# Reading a binder interface one side chain at a time: a minibinder against a DinB-like domain

The target is a DinB-like domain-containing protein from Acidobacteriota, and the binder is an 85-residue minibinder.

Target sequence: MPYDDPMNETTRIRDQLERSHRGPAWHGPSLFENLEGVTAAVAARRKVPGAHSIWEIVRHVTVWEAEVARVIDGKEYVSLQGDAEWPPLTDTGDAAWKTALEELDGANAALCDAVTRFREDRLNEKVAQRDFSFYGLMHGVVQHNLYHAGQIGLLRK

Starting binder sequence: MDRAKDYPGAEKYSPESLALIDEYAVALAEAAYLPGEVSGKAMERMFQLIDIFLRRNGIISDLERIGLEIVVNEENYQALLKRLS

Backbone model:
Amino acid sequence: MPYDDPMNETTRIRDQLERSHRGPAWHGPSLFENLEGVTAAVAARRKVPGAHSIWEIVRHVTVWEAEVARVIDGKEYVSLQGDAEWPPLTDTGDAAWKTALEELDGANAALCDAVTRFREDRLNEKVAQRDFSFYGLMHGVVQHNLYHAGQIGLLRK
Amino acid sequence: MDRAKDYPGAEKYSPESLALIDEYAVALAEAAYLPGEVSGKAMERMFQLIDIFLRRNGIISDLERIGLEIVVNEENYQALLKRLS
């Protein structure tokens, strides 16, 4: 329960972001635990018609974490849509897959740093011109990461 | 989908709060799973529902736990897979 945590709320959010990324996560394996051993070929394959590939999901999580980090740092919230939200694959080679994983890693680190810099007493402030708070934004992206981690776990099988 | 009322810890919440958890689970699934134009709006709704639930109940841990358990439940996951097939 959050009321019995000796850490402040931004520290707790950062811990949840880190756990969603490399583990251990609350509900199951984290993003990178589910990505362990996934090759570029497996990542690029759309196994379920109409569903995204593991690689597309990795890029999707990357762009959302990057957007949240920007907003926390004072930039305007952009409602990601289309190719900005779901970047298409263009190069599916091994080097590109390594780069995609590095970008996910970097986005998580940048988001964690942004959360650490964020003043806890601002958490209940509304994001400019939006009907949600920084609190909702930060906890929401943690849950989004966890959902996608589970999705990757199923798609890799 | 399963309903929040059927999960451990749900019994202390009002019907209005349980409906928020149900709506949150839908928004989470749409944000994470559905294509393009729907998922961005679902992300924003998820953020809003966290705020609303916090204001009504003072804590969000049960929203987070029960909401995620609803969307990762095997029957719900299989239903989502069928919709994508």

Every structure and every change in binding described here was computed; none was measured in a laboratory.

## The N-terminal loop and helix 3

The first variant carried D2E, in the loop at the start of the binder. D2 had no lasting contact with the target in the starting design, which served as the first baseline. Predicted affinity was essentially unchanged. E2 did not reach the target either, and the substitution kept the negative charge while adding only a little length. The binder's V72 lost its contact with the target's H27, with no visible penalty. The starting design remained the baseline.

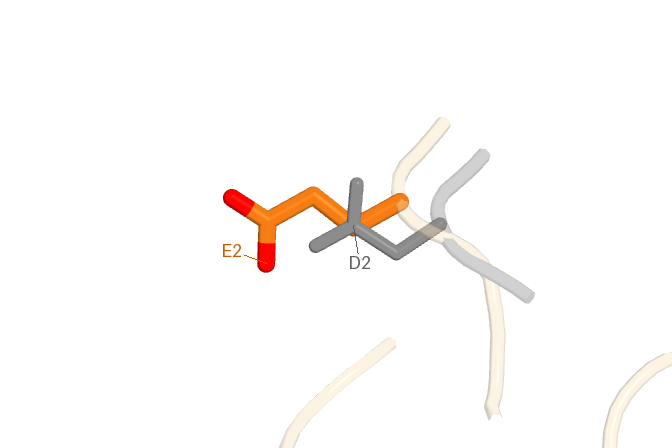
Close-up of D2E, with the old side chain in gray and the new one in orange; no target residue (these are blue throughout) is close enough to be drawn. Dashes in these pictures mark polar contacts in a single prediction; only those that persist from model to model count as bonds in the text.

The next variant, E69L, changed helix 3. In the baseline, the binder's E69 lay against the target's H27. The swap replaced a charged side chain with a greasy one, yet predicted affinity stayed about level. L69 rested on the target's W26 instead, while V72 again came away from H27. A plausible reading is that the new hydrophobic contact roughly offset the ones given up. The baseline did not change.

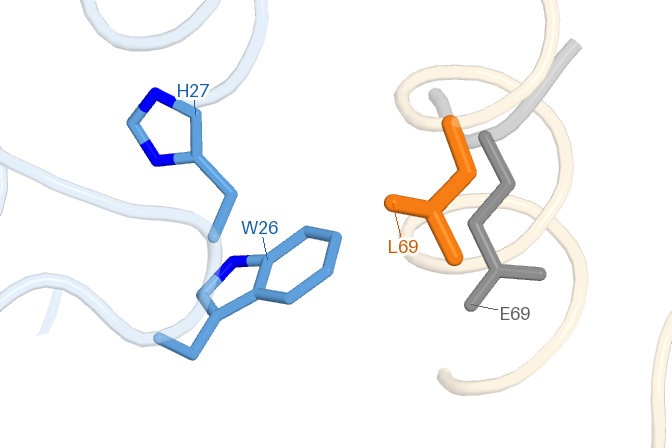
Close-up of E69L, with the target's W26 and H27.

## The loop after helix 1, and helix 1 itself

G36H placed a large aromatic side chain in the loop between helices 1 and 2. The binder's G36 had only grazed the target's E85 and W86. The variant came out level with the baseline in predicted affinity. H36 did gain contact with the target's G82 and W86, but the binder's E69 and V72 both lost their contacts with H27, so the gain may have been cancelled elsewhere. The starting design was kept.

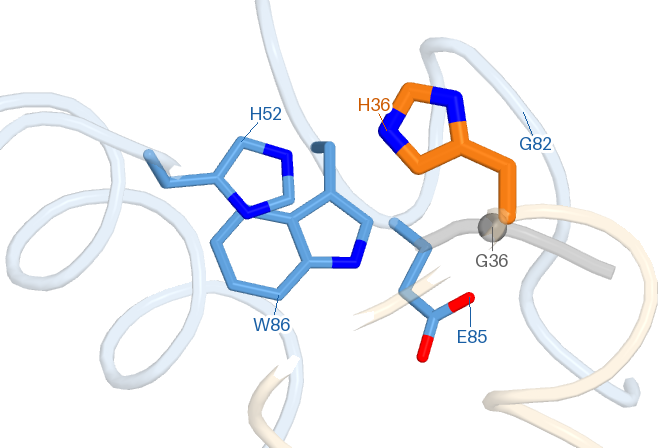
Close-up of G36H, with the target's H52, G82, E85 and W86.

Y24F, in helix 1, removed a single hydroxyl group. The baseline's Y24 lay against the target's Q143. No meaningful change in predicted affinity followed. F24 kept the contact with Q143, which suggests that the aromatic ring, rather than the hydroxyl, supplied most of what this position offered. The contacts from E69 and V72 to H27 were missing here too. The baseline stood.

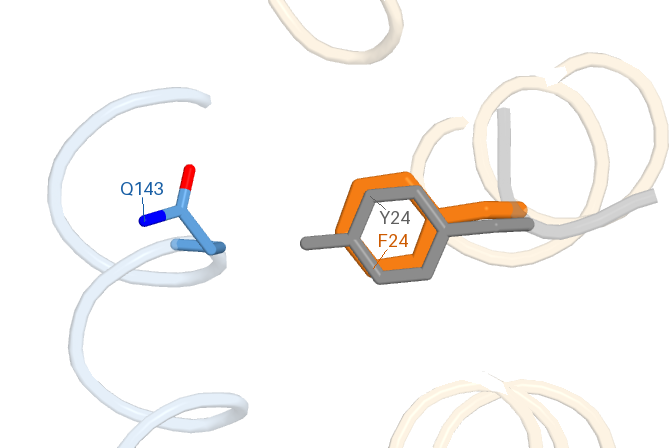
Close-up of Y24F, with the target's Q143.

A29L enlarged a small side chain one helical turn further along. The binder's A29 made only slight contact with the target's Y147. Predicted affinity held steady, and L29 touched Y147 just as lightly as alanine had. The added hydrophobic bulk apparently found little extra target surface to cover. The starting design carried forward once more.

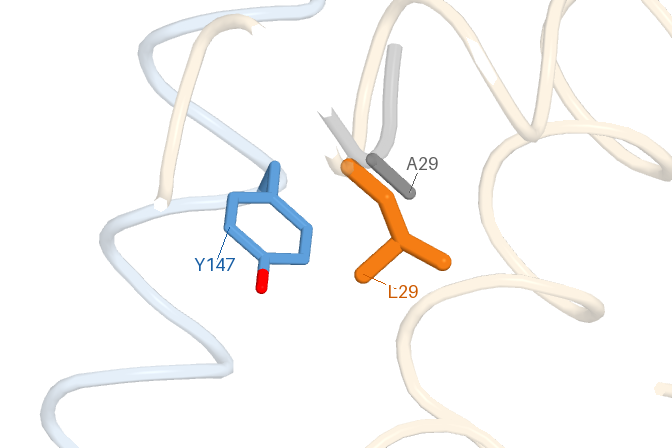
Close-up of A29L, with the target's Y147.

I59W came from the loop between helices 2 and 3. The binder's I59 made no durable contact with the target. Predicted affinity was again about the same, and W59, despite its size, made no durable contact either. A large aromatic side chain can add little to an interface it does not join. The baseline was unaltered.

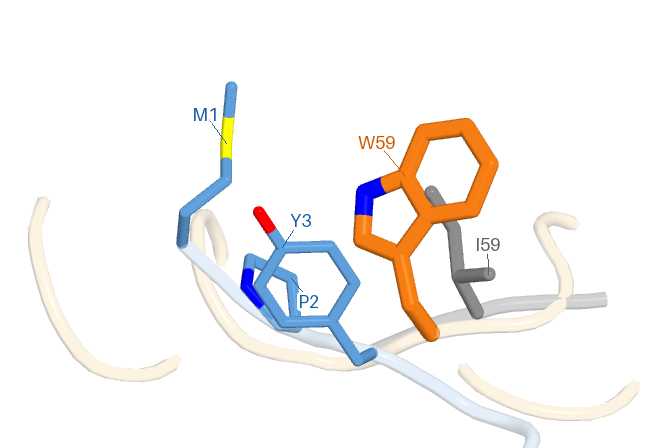
Close-up of I59W, with the target's M1, P2 and Y3.

A32S returned to helix 1, where the binder's A32 sat against the target's Y147 and H148. Predicted affinity did not move appreciably. S32 still lay against Y147 and formed a hydrogen bond to H148, while the binder's E69 and V72 lost their contacts with H27. Serine is nearly as small as alanine, so it probably fitted the same space, with the new hydrogen bond giving no clear net benefit. The starting design stayed in place.

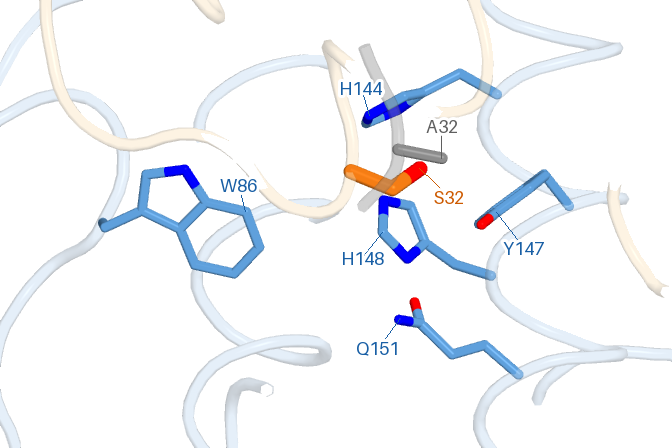
Close-up of A32S, with the target's W86, H144, Y147, H148 and Q151.

## The end of helix 2 and the middle of helix 1

L54A trimmed a side chain near the end of helix 2. In the baseline, the binder's L54 lay against the target's Y135. Predicted affinity was plainly higher, so the variant carrying A54 became the new baseline. A54 only brushed Y135, and the contact between the binder's E69 and H27 disappeared. The contacts therefore do not explain the gain; relief of crowding around the bulkier leucine is one possibility.

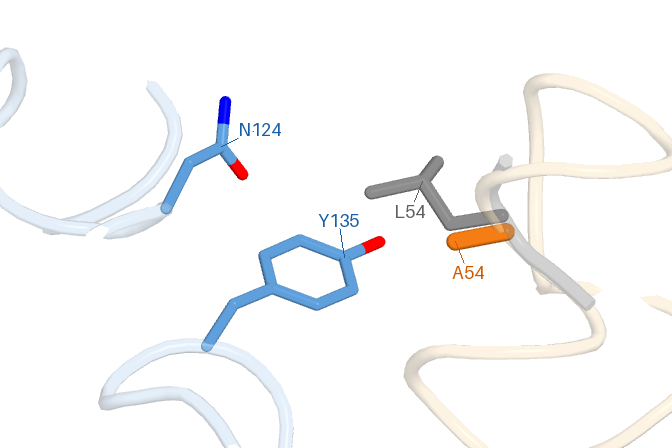
Close-up of L54A, with the target's N124 and Y135.

A31G was made on top of A54. The binder's A31, in helix 1, had made light contact with the target's H60, E85, W86 and H144. Predicted affinity was far higher, and the design with both G31 and A54 became the baseline. G31 itself made no lasting contact. Next to it, however, the backbone of the binder's A32 now formed hydrogen bonds to the target's H60 and H148, and A32 also lay against H148. Some contacts were lost: Y33 with Y147, E44's hydrogen bond to S79, and E64's hydrogen bond to H139. The likely reason for the gain is that removing even a methyl group gave the neighboring backbone room to approach the histidines.

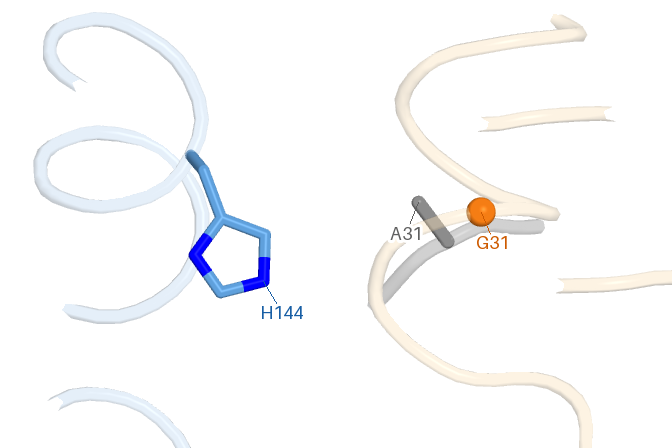
Close-up of A31G, with the target's H144.

## The loop at L34, helix 3 and helix 1 again

L34Q put a polar side chain at the start of the loop after helix 1. The binder's L34 had only skimmed the target's E85. Predicted affinity was far lower, and the variant's position on the target could not be predicted reliably, so no new contacts can be read from it. Because L34 did little at the interface, the leucine may matter mainly to the binder's own hydrophobic packing. The design with G31 and A54 remained the baseline.

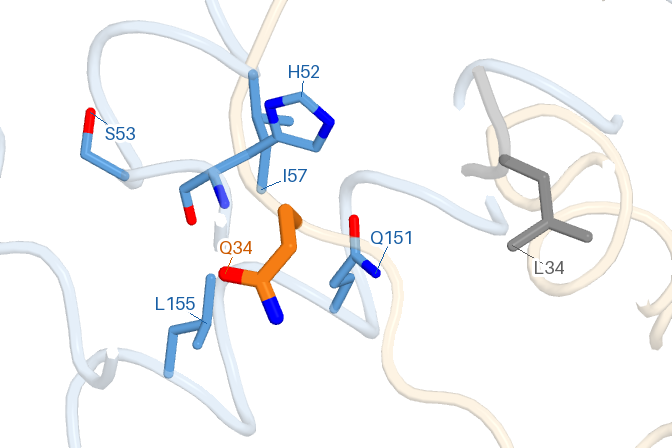
Close-up of L34Q, with the variant laid onto the earlier design's pose and the target's H52, S53, I57, Q151 and L155.

L68I, in helix 3, exchanged two hydrophobic side chains of equal size but different branching. The baseline's L68 lay against the target's L146 and Y147. Predicted affinity was far lower, although I68 touched the same two residues. The change showed up elsewhere: both backbone hydrogen bonds from the binder's A32 were gone, as was Y33's hydrogen bond to the backbone of the target's H52. The contacts at position 68 do not explain the drop, but the difference in shape may have disturbed how the rest of the binder settled. The baseline was retained.

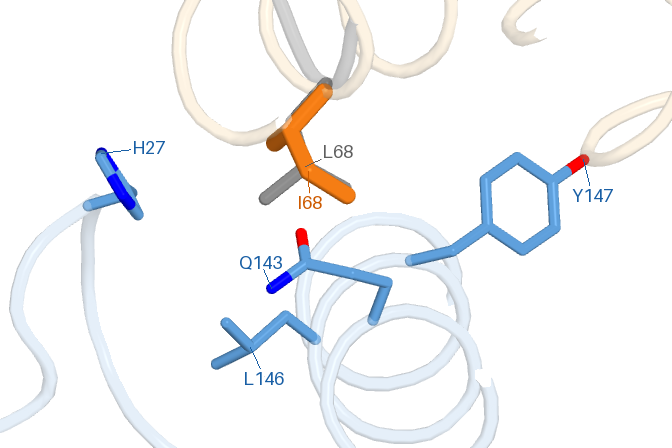
Close-up of L68I, with the target's H27, Q143, L146 and Y147.

G31Y returned to the middle of helix 1, replacing the smallest residue with a large aromatic one. The baseline's G31 made no lasting contact of its own, but sat beside the A32 backbone bonded to H60 and H148. Predicted affinity was far lower. Y31 formed hydrogen bonds to the target's H60, H144 and H148 and lay against the latter two, yet the binder shifted on the target and A32 lost both backbone hydrogen bonds and its contact with H148. Tyrosine's bulk probably forced that shift, at a cost its new contacts did not repay. The baseline kept G31.

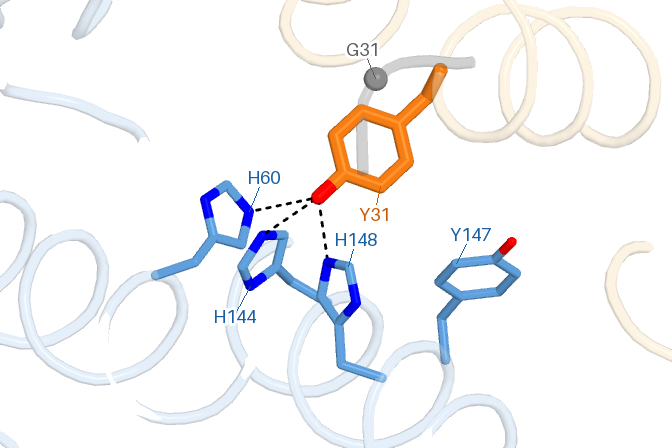
Close-up of G31Y, with the target's H60, H144, Y147 and H148.

E64K reversed a charge on helix 3. In the baseline, the binder's E64 lay against the target's Q143 and formed a hydrogen bond to it. Predicted affinity was roughly the same. K64 stayed against Q143, bonded to it through its backbone, and formed side-chain hydrogen bonds to the target's Q16 and H139. Glutamine and histidine can hydrogen-bond with side chains of either charge, which may be why the reversal was tolerated. The baseline was unchanged.

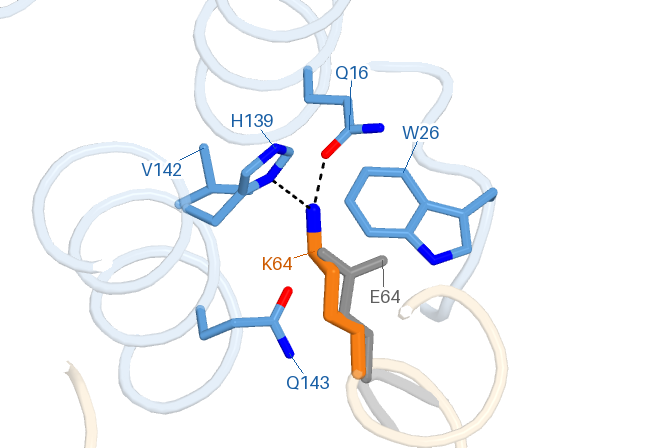
Close-up of E64K, with the target's Q16, W26, H139, V142 and Q143.

Y33R replaced an aromatic side chain at the end of helix 1 with a long, charged one. The baseline's Y33 formed a hydrogen bond to the backbone of the target's H52 and lay against H52 and Q151. Predicted affinity was lower. R33 turned to the target's Y147 instead, touching it and forming a hydrogen bond, while the binder's L28 lost its contact with Y147 and A32 lost both backbone hydrogen bonds. Arginine lacks tyrosine's aromatic ring and probably could not replace its contacts around H52. The baseline kept Y33.

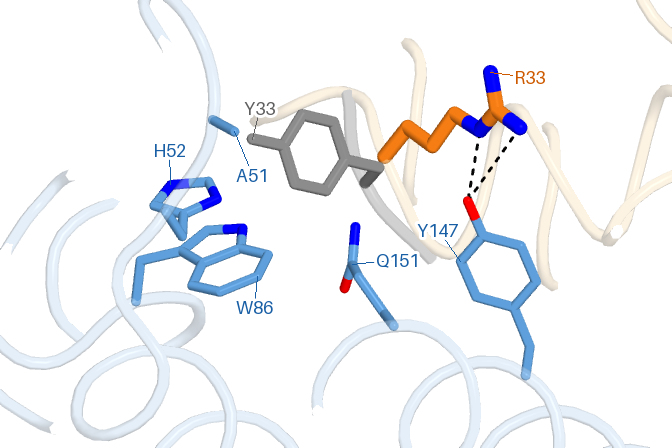
Close-up of Y33R, with the target's A51, H52, W86, Y147 and Q151.

## Helix 4 and the core of helix 2

L84V shortened a hydrophobic side chain near the binder's C-terminus. The binder's L84 had only light contact with the target's G50. Predicted affinity was much the same, and V84 touched G50 just as lightly. With so little contact to begin with, a small loss of hydrophobic bulk probably had little to disrupt. The baseline went forward as it was.

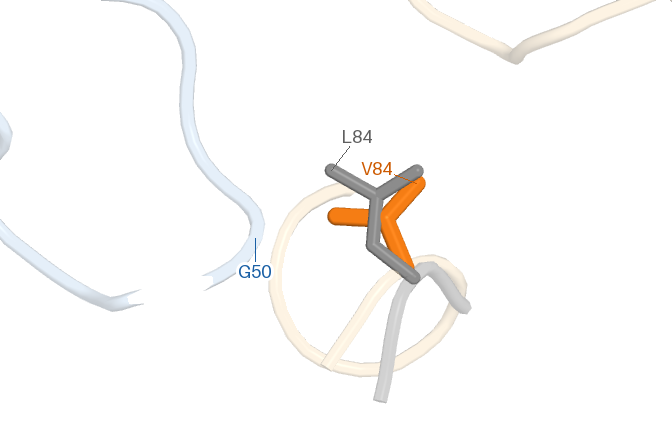
Close-up of L84V, with the target's G50.

Q48G stripped a side chain from helix 2. The binder's Q48 lay against the target's D131 and F132. Predicted affinity showed no real change, even though G48 only skimmed those two residues. The glutamine's contacts therefore seem to have contributed little. The baseline still carried Q48.

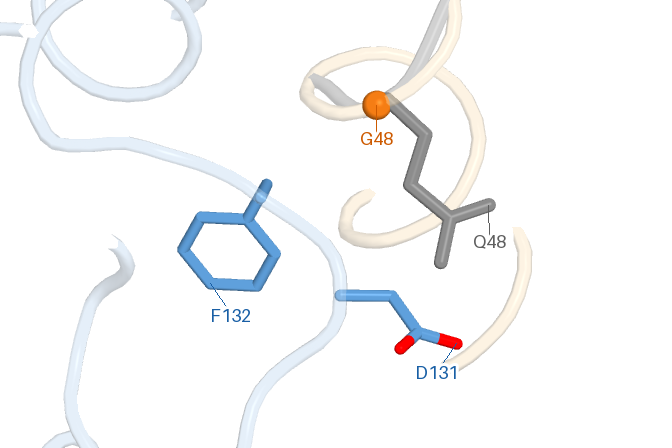
Close-up of Q48G, with the target's D131 and F132.

I50N put a polar side chain in the middle of helix 2. The baseline's I50 lay against the target's Y135, G136 and H139. Predicted affinity was far lower. N50 formed hydrogen bonds to Q143 and to the backbone of G136, and still lay against G136, but its contacts with Y135 and H139 were gone. Farther away, A32 lost its backbone hydrogen bond to H60, Y33 its contact with H52, and F47 its contact with W64. The new hydrogen bonds probably did not make up for the lost hydrophobic contact. The baseline was not replaced.

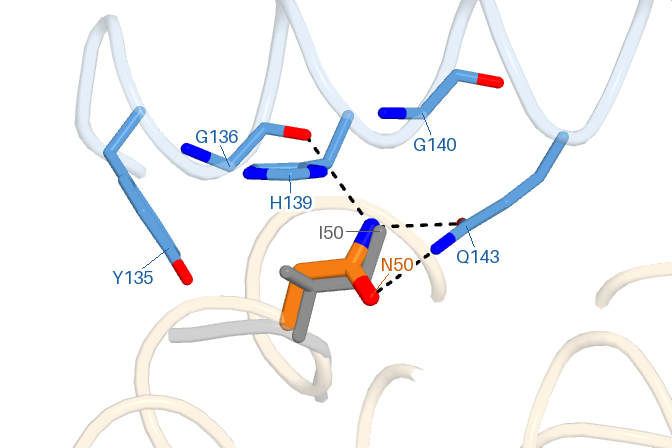
Close-up of I50N, with the target's Y135, G136, H139, G140 and Q143.

The best design overall was therefore the starting sequence with L54A and A31G, and its predicted affinity was far higher than that of the start.

Final binder sequence: MDRAKDYPGAEKYSPESLALIDEYAVALAEGAYLPGEVSGKAMERMFQLIDIFARRNGIISDLERIGLEIVVNEENYQALLKRLS

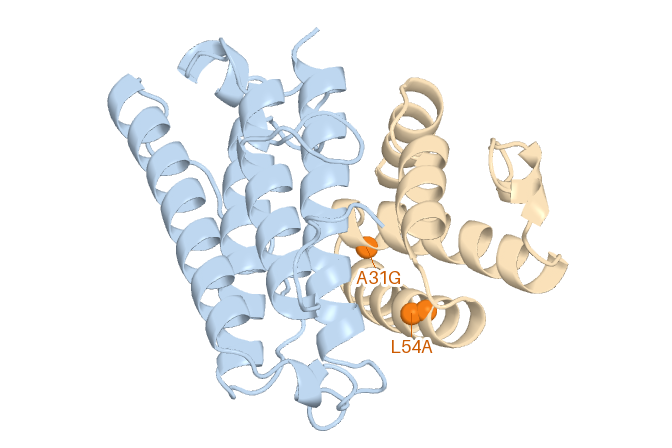
The whole final complex, with the target in pale blue, the binder in pale orange and the side chains that differ from the start as orange spheres.

## What this target wants from a binder

The predictions favor a close approach by helix 1 to the target's H60 and H148. At position 31 they favor glycine: alanine was predicted to be weaker, and tyrosine much weaker despite its several new contacts. What seems to matter is the backbone of A32 next door, so bulk at 31 is best avoided. Serine at 32 was tolerated, but it was tried only before G31 was in place. At 33, tyrosine was favored over arginine, in keeping with its contacts around H52.

In helix 2, position 50 calls for a hydrophobic side chain against Y135 and H139, and asparagine was a poor substitute. Position 54, also near Y135, favored a small alanine over leucine, for reasons the contacts leave open. Leucine was strongly favored at 68 and 34, although in neither case do the residue's own target contacts explain why.

Other positions were forgiving. Changes at 2, 24, 29, 36, 48, 59, 64, 69 and 84 left predicted affinity about level, so extra bulk or a new contact there should not be expected to help by itself. The final model also shows F47 against W64 and F132, E44 in a salt bridge with R130, and D51 hydrogen-bonded to S133. None of these three was varied, so their importance is only suggested by their contacts.

The broader lesson is to judge a substitution by what it does to the whole interface. Here, a glycine with no lasting contact of its own was favored over a tyrosine with many.